User: The target is a MADF domain-containing protein from Neoptera: MEWSNETVLQFLDFYEQESLIWKPWLSDHKNRNLVFDAWKRIEKNMGGKYSVTELKKKKDSLMASFRACNNKVKESTKSGAGTEDIHI

The starting binder is a nanobody, numbered sequentially along its chain: QVQLVETGGGLVQAGGSLRLSCAASGNTSGIFIMGWYRQAPGKQRELVAAILTRGLTRYADSVQGRFTISRDNAKNAVYLQMNSLTPEDTAVYFCNAKQLDSGDTDKTYDYWGQGTQVTVSS

Backbone model:
Amino acid sequence: MEWSNETVLQFLDFYEQESLIWKPWLSDHKNRNLVFDAWKRIEKNMGGKYSVTELKKKKDSLMASFRACNNKVKESTKSGAGTEDIHI
Amino acid sequence: QVQLVETGGGLVQAGGSLRLSCAASGNTSGIFIMGWYRQAPGKQRELVAAILTRGLTRYADSVQGRFTISRDNAKNAVYLQMNSLTPEDTAVYFCNAKQLDSGDTDKTYDYWGQGTQVTVSS
């Protein structure tokens, strides 16, 4: 199912509020049940239109765009910055 | 379609502060990442900081703790507060925005400002 720009921005808002998913320094980040619960909250907030599996795929696509900009910069620079964001 | 205008660059003494601003105008629908890059003479352009639409941020290791990126939702603007500046921060600073393609949100487009010079004297 194709996502509108508005739906993507709404999803990112819910994703960013769930800091447990993307802050690796939180001890609870390693807790699979709590991370799953955070994804289920996003699923509910999105009206149940997308499964957790679909939400994770969309997050990976959006964060790849974020990482792709870094890759273009890396092709022209020697930088290791931003490696802590593996879980985004 | 998207125009980015940077302001706030200039000359500052080491230890000082500057605040860069970047405003997006035009068709800004679908902009989901904004950020700052810099390029020093003879060096490659590098990421300084980036911010997602709702405030998730990334920083280069060299600026972590000294620089803060923020945004103003009402103005489609991002800011870079630069504290404890050193001569190694001297560079042209470029605003960047990434916009979702309206037909396929797995694709994005990049936009760049013209750049603003920051010079830190010892």

All structures and binding outcomes here are computed, not measured.

What do the binder mutations F32L, I33A and L100W do?

Expert: They are predicted to diminish binding sharply. In the starting nanobody, Phe32 rests against target Leu12 and Leu62, Ile33 against Phe66, and Leu100 against Asn5 and Val8. With all three hydrophobic side chains resized, no reliable pose emerges, and no single mutation can be blamed.

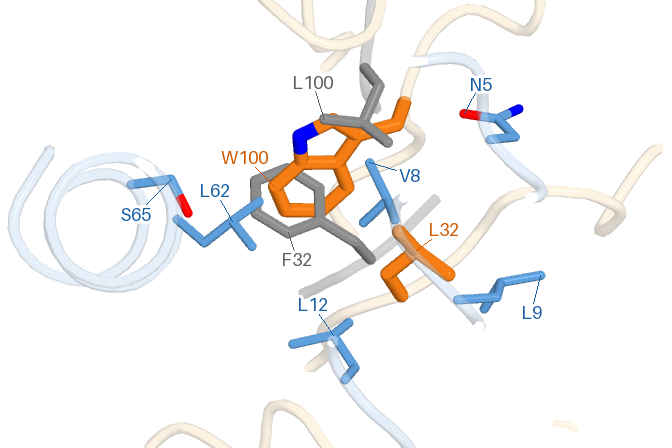
L100W and F32L near target Asn5, Val8, Leu12 and Leu62, with old side chains gray, new ones orange and target residues blue. Only one of the repeated predictions is pictured each time, with dashes for its possible hydrogen bonds; a bond that most other predictions lack is treated as absent in the text.

User: What about N96L with D106W?

Expert: That variant is much less likely to bind, by the model. Binder Asn96 has no consistent contact, but Asp106 forms a salt bridge with target Lys58 and a hydrogen bond with Ser61. Tryptophan lacks the charge for that bridge, which may be why the variant cannot be placed with confidence.

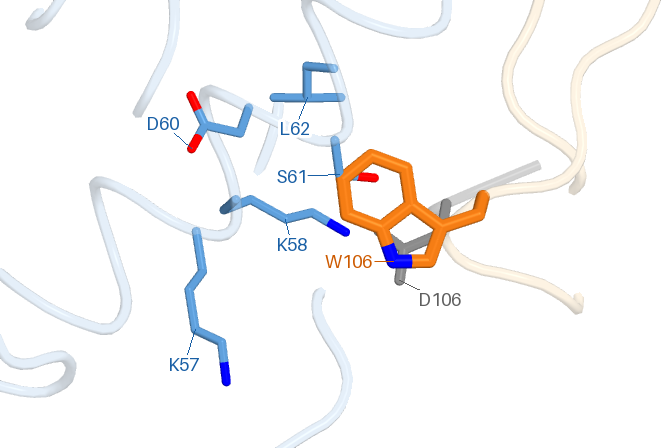
D106W, overlaid on the earlier pose, near target Lys58 and Ser61.

User: And L52G with R58N?

Expert: The result is a poorer predicted binder. In CDR2, Leu52 lies against target Glu16 and Met63, and Arg58 against Phe66. Glycine removes the leucine's packing surface and loosens the backbone, a plausible cost, though the pose is too uncertain to confirm it.

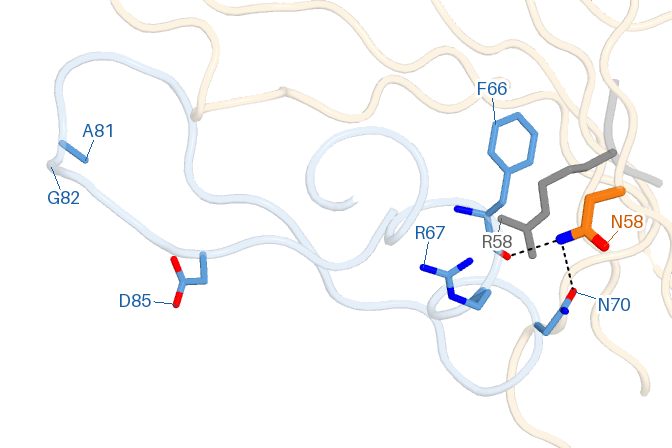
R58N near target Phe66, Arg67 and Asn70.

User: How do G55T and D110E fare?

Expert: This pair is superior by the score and gives the new parent sequence. Binder Thr55 keeps glycine's backbone hydrogen bond to target Glu16. In CDR3, Asp110 has no lasting partner, whereas the longer Glu110 reaches target Lys72 for a salt bridge. Binder Arg45 also gains packing on target Val73, and Thr53 on Leu12, so the benefit may be spread out.

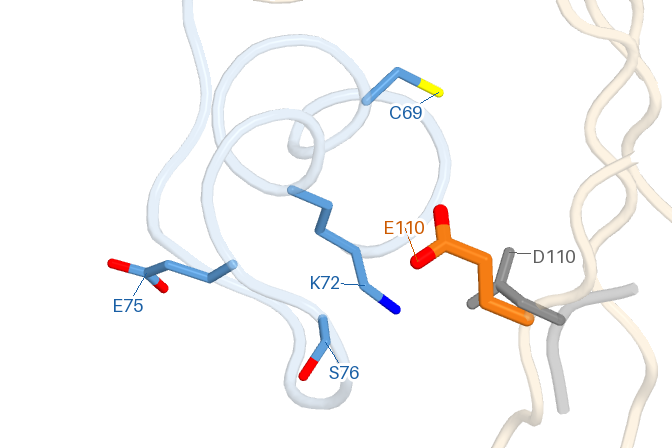
D110E near target Cys69, Lys72 and Glu75.

User: What happens with I31L and R54L?

Expert: Predicted binding is about the same, and the parent sequence stays. Either side chain at binder position 31 only grazes target Leu9. Leu54 gives up arginine's salt bridge to target Asp13 but retains the backbone hydrogen bond to Glu16. The bridge seems dispensable, although the pose shifts and new contacts may compensate.

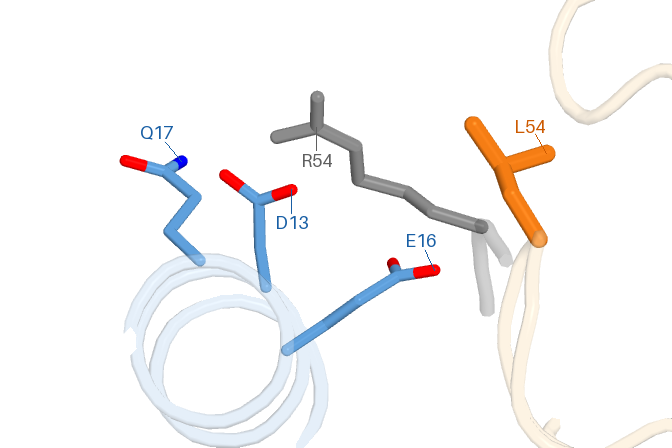
R54L near target Asp13, Glu16 and Gln17.

User: What about S102P and T105S in CDR3?

Expert: They make the nanobody less likely to bind, by the model. Binder position 102 hardly meets target Asn5 either way. Thr105 nestles against target Trp3, Asn5 and Val8 while hydrogen bonding to Lys58. In a shifted pose, serine keeps that bond and adds one to the Trp3 backbone, but loses the Asn5 and Val8 packing, perhaps for want of a methyl group.

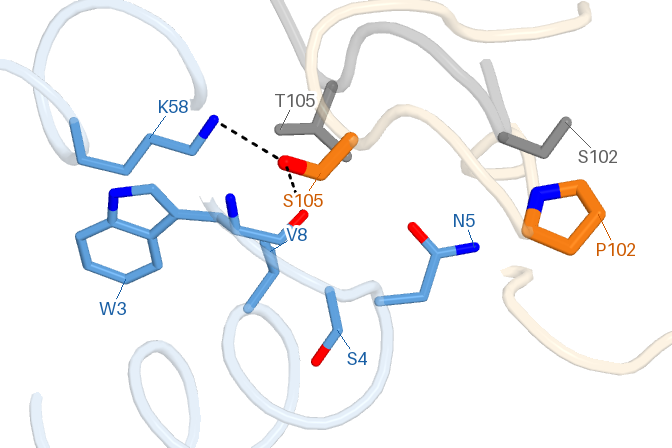
T105S and S102P near target Trp3, Asn5, Val8 and Lys58.

User: Suppose R58N is paired with L56M.

Expert: That is predicted to boost binding, and both mutations enter the parent sequence. Binder Met56 gives up leucine's contacts with target Glu16 and Phe66, keeps Trp22 and Met63, and adds Tyr15; flexible methionine often suits aromatic surroundings. Binder Asn58 stays against target Phe66, trading arginine's hydrogen bonds to the Phe66 and Arg67 backbone for one to Asn70. In hindsight, L52G looks the likelier problem in the earlier pairing.

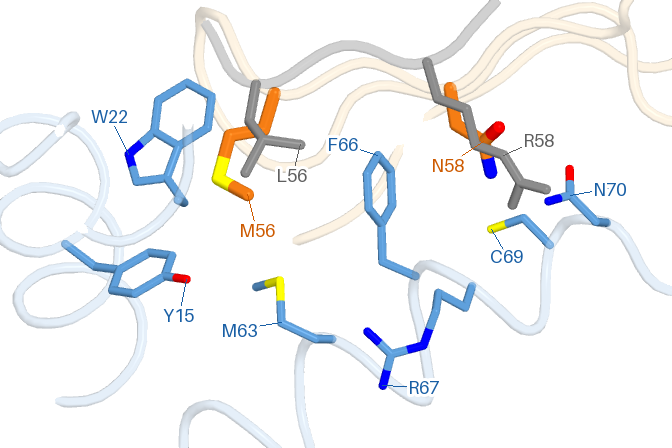
L56M and R58N near target Tyr15, Trp22, Met63, Phe66 and Asn70.

User: What do I33L, T55G and T105P do?

Expert: They yield a far poorer predicted binder, with no dependable pose. In the parent sequence, Ile33 touches target Ser65 and Phe66, Thr55 now bonds to Glu16 through both backbone and side chain, and Thr105 bonds to Lys58. Losing two anchoring hydroxyls at once could explain the drop.

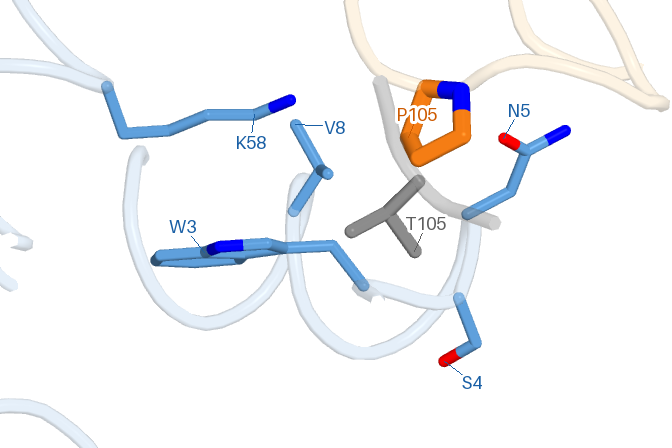
T105P near target Trp3, Val8 and Lys58.

User: And G30V with I33V in CDR1?

Expert: This variant is markedly inferior by the score. Binder Val30 presses on target Asn5 and Leu9, which glycine only brushes, while Val33 keeps Phe66 but loses Ser65. Binder Leu100 also loses a backbone hydrogen bond to target Asn5. These modest changes do not readily explain so large a fall, though the loop may need glycine's flexibility.

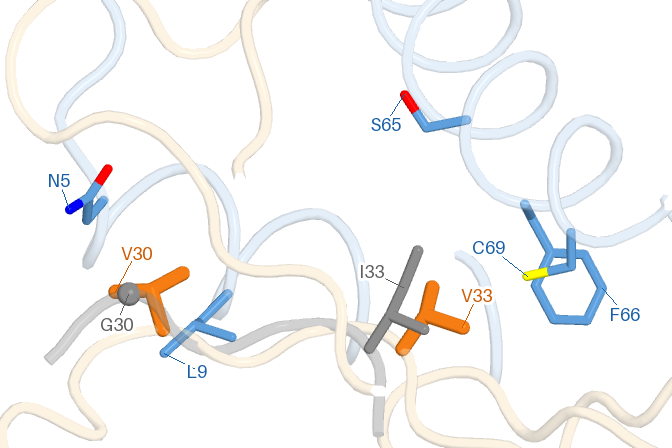
I33V and G30V near target Asn5, Leu9, Ser65 and Phe66.

User: How about M56R and K98F?

Expert: They are predicted to diminish binding greatly. Binder Arg56 hydrogen bonds to target Tyr15 and Glu16 and stays against Trp22, but loses methionine's packing on Tyr15 and Met63. Phe98 leans on target Ser65 and Cys69, which lysine scarcely reaches, and the pose moves. A charge in the hydrophobic patch or an oversized ring could be responsible.

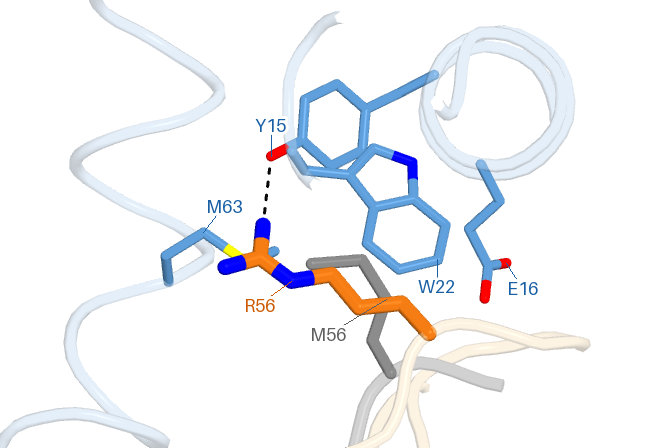
M56R near target Tyr15, Glu16, Trp22 and Met63.

User: What comes of I33A, T53S and K98I?

Expert: Together they make a better predicted binder, which becomes the parent sequence. Binder Ala33 still touches target Phe66, and Ser53 keeps the hydrogen bond to Glu16, though they release Ser65 and Leu12 respectively. Ile98 replaces a marginal lysine contact with packing on target Phe66 and Cys69 as the pose adjusts. The smaller alanine may make room for isoleucine, but their contributions are not separated.

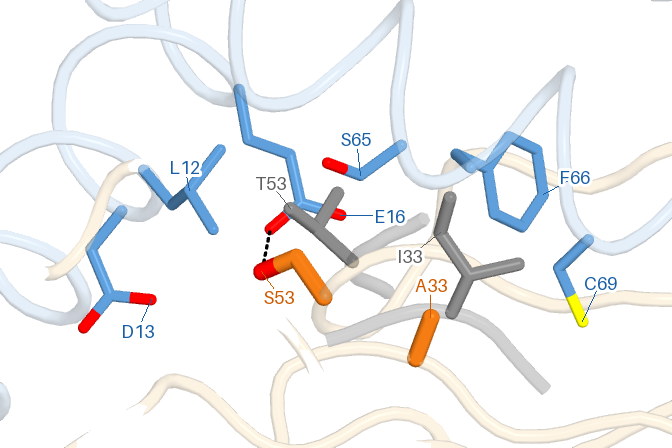
T53S and I33A near target Leu12, Glu16, Ser65 and Phe66.

User: What about G30D and L100Y?

Expert: The nanobody is far less likely to bind, by the model, and has no trustworthy pose. Binder Gly30 sits just beside target Asn5 and Leu9, and Leu100 fits against Asn5 and Val8. Both replacements add bulk along that helix. Crowding would fit the earlier steps containing G30V or L100W, though none isolates the cause.

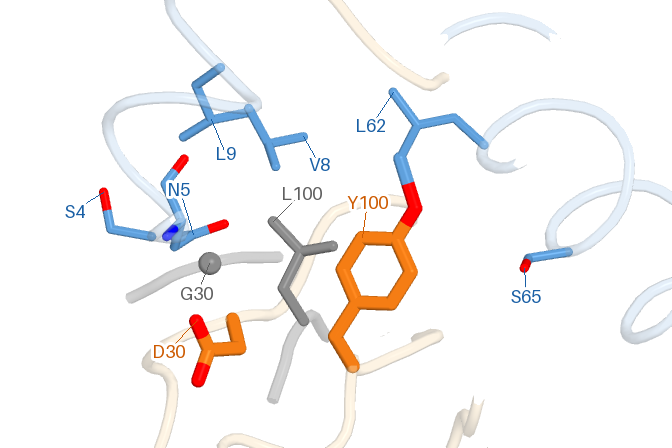
L100Y and G30D near target Asn5, Val8 and Leu9.

User: And S53T with T105S?

Expert: That combination is inferior by the score. Binder Thr53 regains target Leu12 and still bonds to Glu16. Ser105 bonds to target Lys58 and the Trp3 backbone but loses the packing on Trp3, Asn5 and Val8. Both steps containing T105S lose ground, which suggests that threonine's methyl matters.

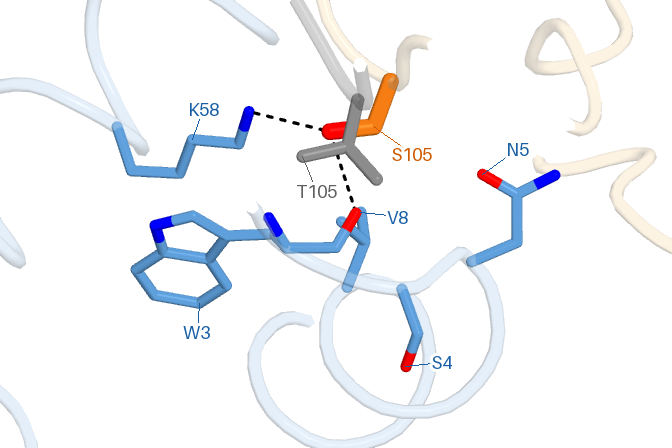
T105S near target Trp3, Asn5, Val8 and Lys58.

User: What do R54T and T108V do?

Expert: By the model, they make the nanobody more likely to bind, and both join the parent sequence. Binder Arg54 by now offers only a backbone hydrogen bond to target Glu16; threonine keeps it and adds another through its hydroxyl, a natural partner for a carboxylate. Val108 rests on target Ser65 just as threonine does. The added bond is a plausible source of the gain, although binder Leu100 also recovers its bond to target Asn5.

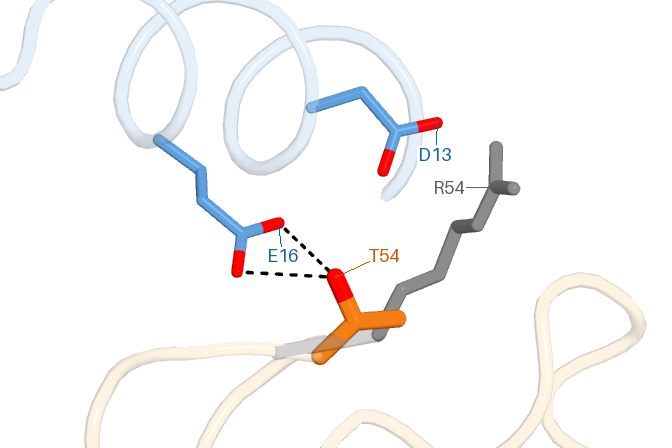
R54T near target Asp13 and Glu16.

User: How do S29K, T55P and D106K fare?

Expert: They give a much poorer predicted binder. Binder position 29 remains peripheral. Pro55, with neither a backbone NH nor a hydroxyl, loses both bonds to target Glu16 and lies against Tyr15 and Trp22 instead. Lys106 loses aspartate's links to target Lys58 and Ser61, as expected from charge reversal, and only skims the C-terminal tail in an altered pose.

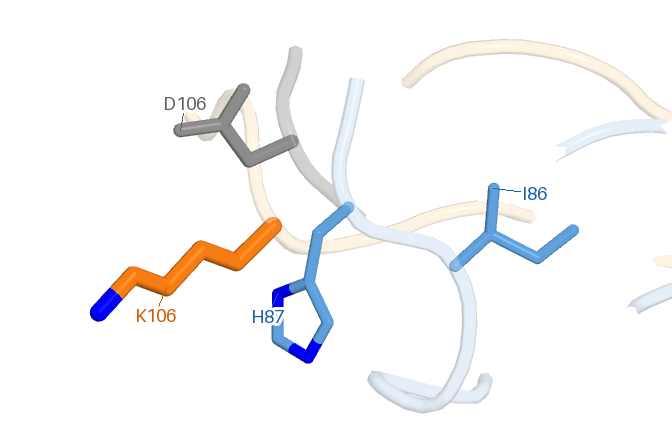
D106K near target Ile86 and His87, with the old binder overlaid on the new pose.

User: And T55P with T105P?

Expert: Here the variant is far inferior by the score. Binder Pro55 again abandons target Glu16 for Tyr15 and Trp22. Pro105 loses the Lys58 bond and makes only glancing contact with target Glu2, Trp3 and Asn5. The pose rearranges much as in the previous step, hinting that the shared T55P drives the shift.

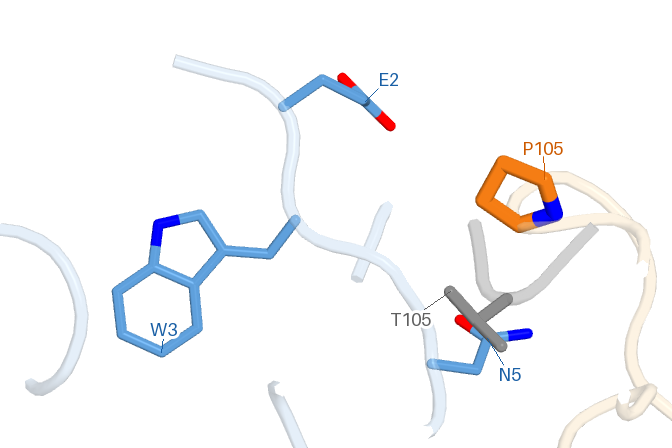
T105P near target Glu2, Trp3 and Asn5, with the old binder overlaid on the new pose.

User: Which design comes out best overall?

Expert: The one carrying I33A, T53S, R54T, G55T, L56M, R58N, K98I, T108V and D110E. It is a far better predicted binder than the start, with a confidently modelled interface: QVQLVETGGGLVQAGGSLRLSCAASGNTSGIFAMGWYRQAPGKQRELVAAILSTTMTNYADSVQGRFTISRDNAKNAVYLQMNSLTPEDTAVYFCNAIQLDSGDTDKVYEYWGQGTQVTVSS

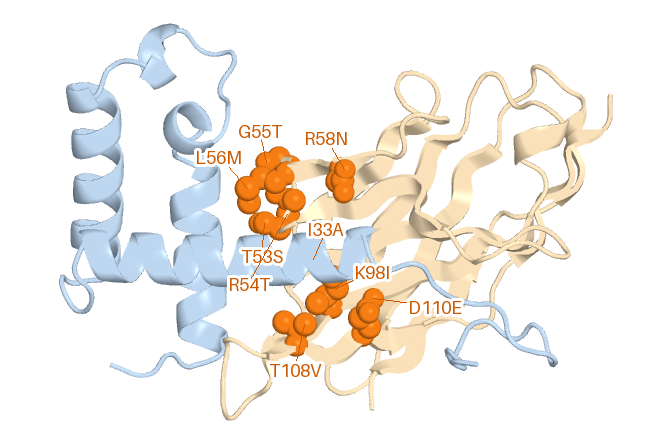
The whole final complex, with the target pale blue, the binder pale orange and the side chains that differ from the start as orange spheres.

User: So what does this target want from a binder?

Expert: The predictions favor small hydroxyl side chains around target Glu16, supplied by binder Ser53, Thr54 and Thr55. Beside them, they favor hydrophobic cover: binder Met56 on target Tyr15 and Trp22, Leu52 on Leu12, Met63 and Phe66, and Phe32 on Leu12. Compact nonpolar residues suit the next stretch of helix, with binder Ala33 on target Phe66, Ile98 on Cys69 and Val108 on Ser65, while binder Asn58 bonds to target Asn70.

In CDR3, they favor Leu100 and Thr105 against target Asn5 and Val8, with Thr105 also bonding to Lys58. Acidic side chains meet the target's lysines: binder Asp106 pairs with Lys58, and Glu110 with Lys74 in the final pose.

The model disfavors variants with proline at binder 55 or 105, serine at 105, glycine at 52, arginine at 56, aromatics at 98 or 100, larger residues at 30, or no acid at 106. Every step combines mutations, so these preferences for single positions remain inferences.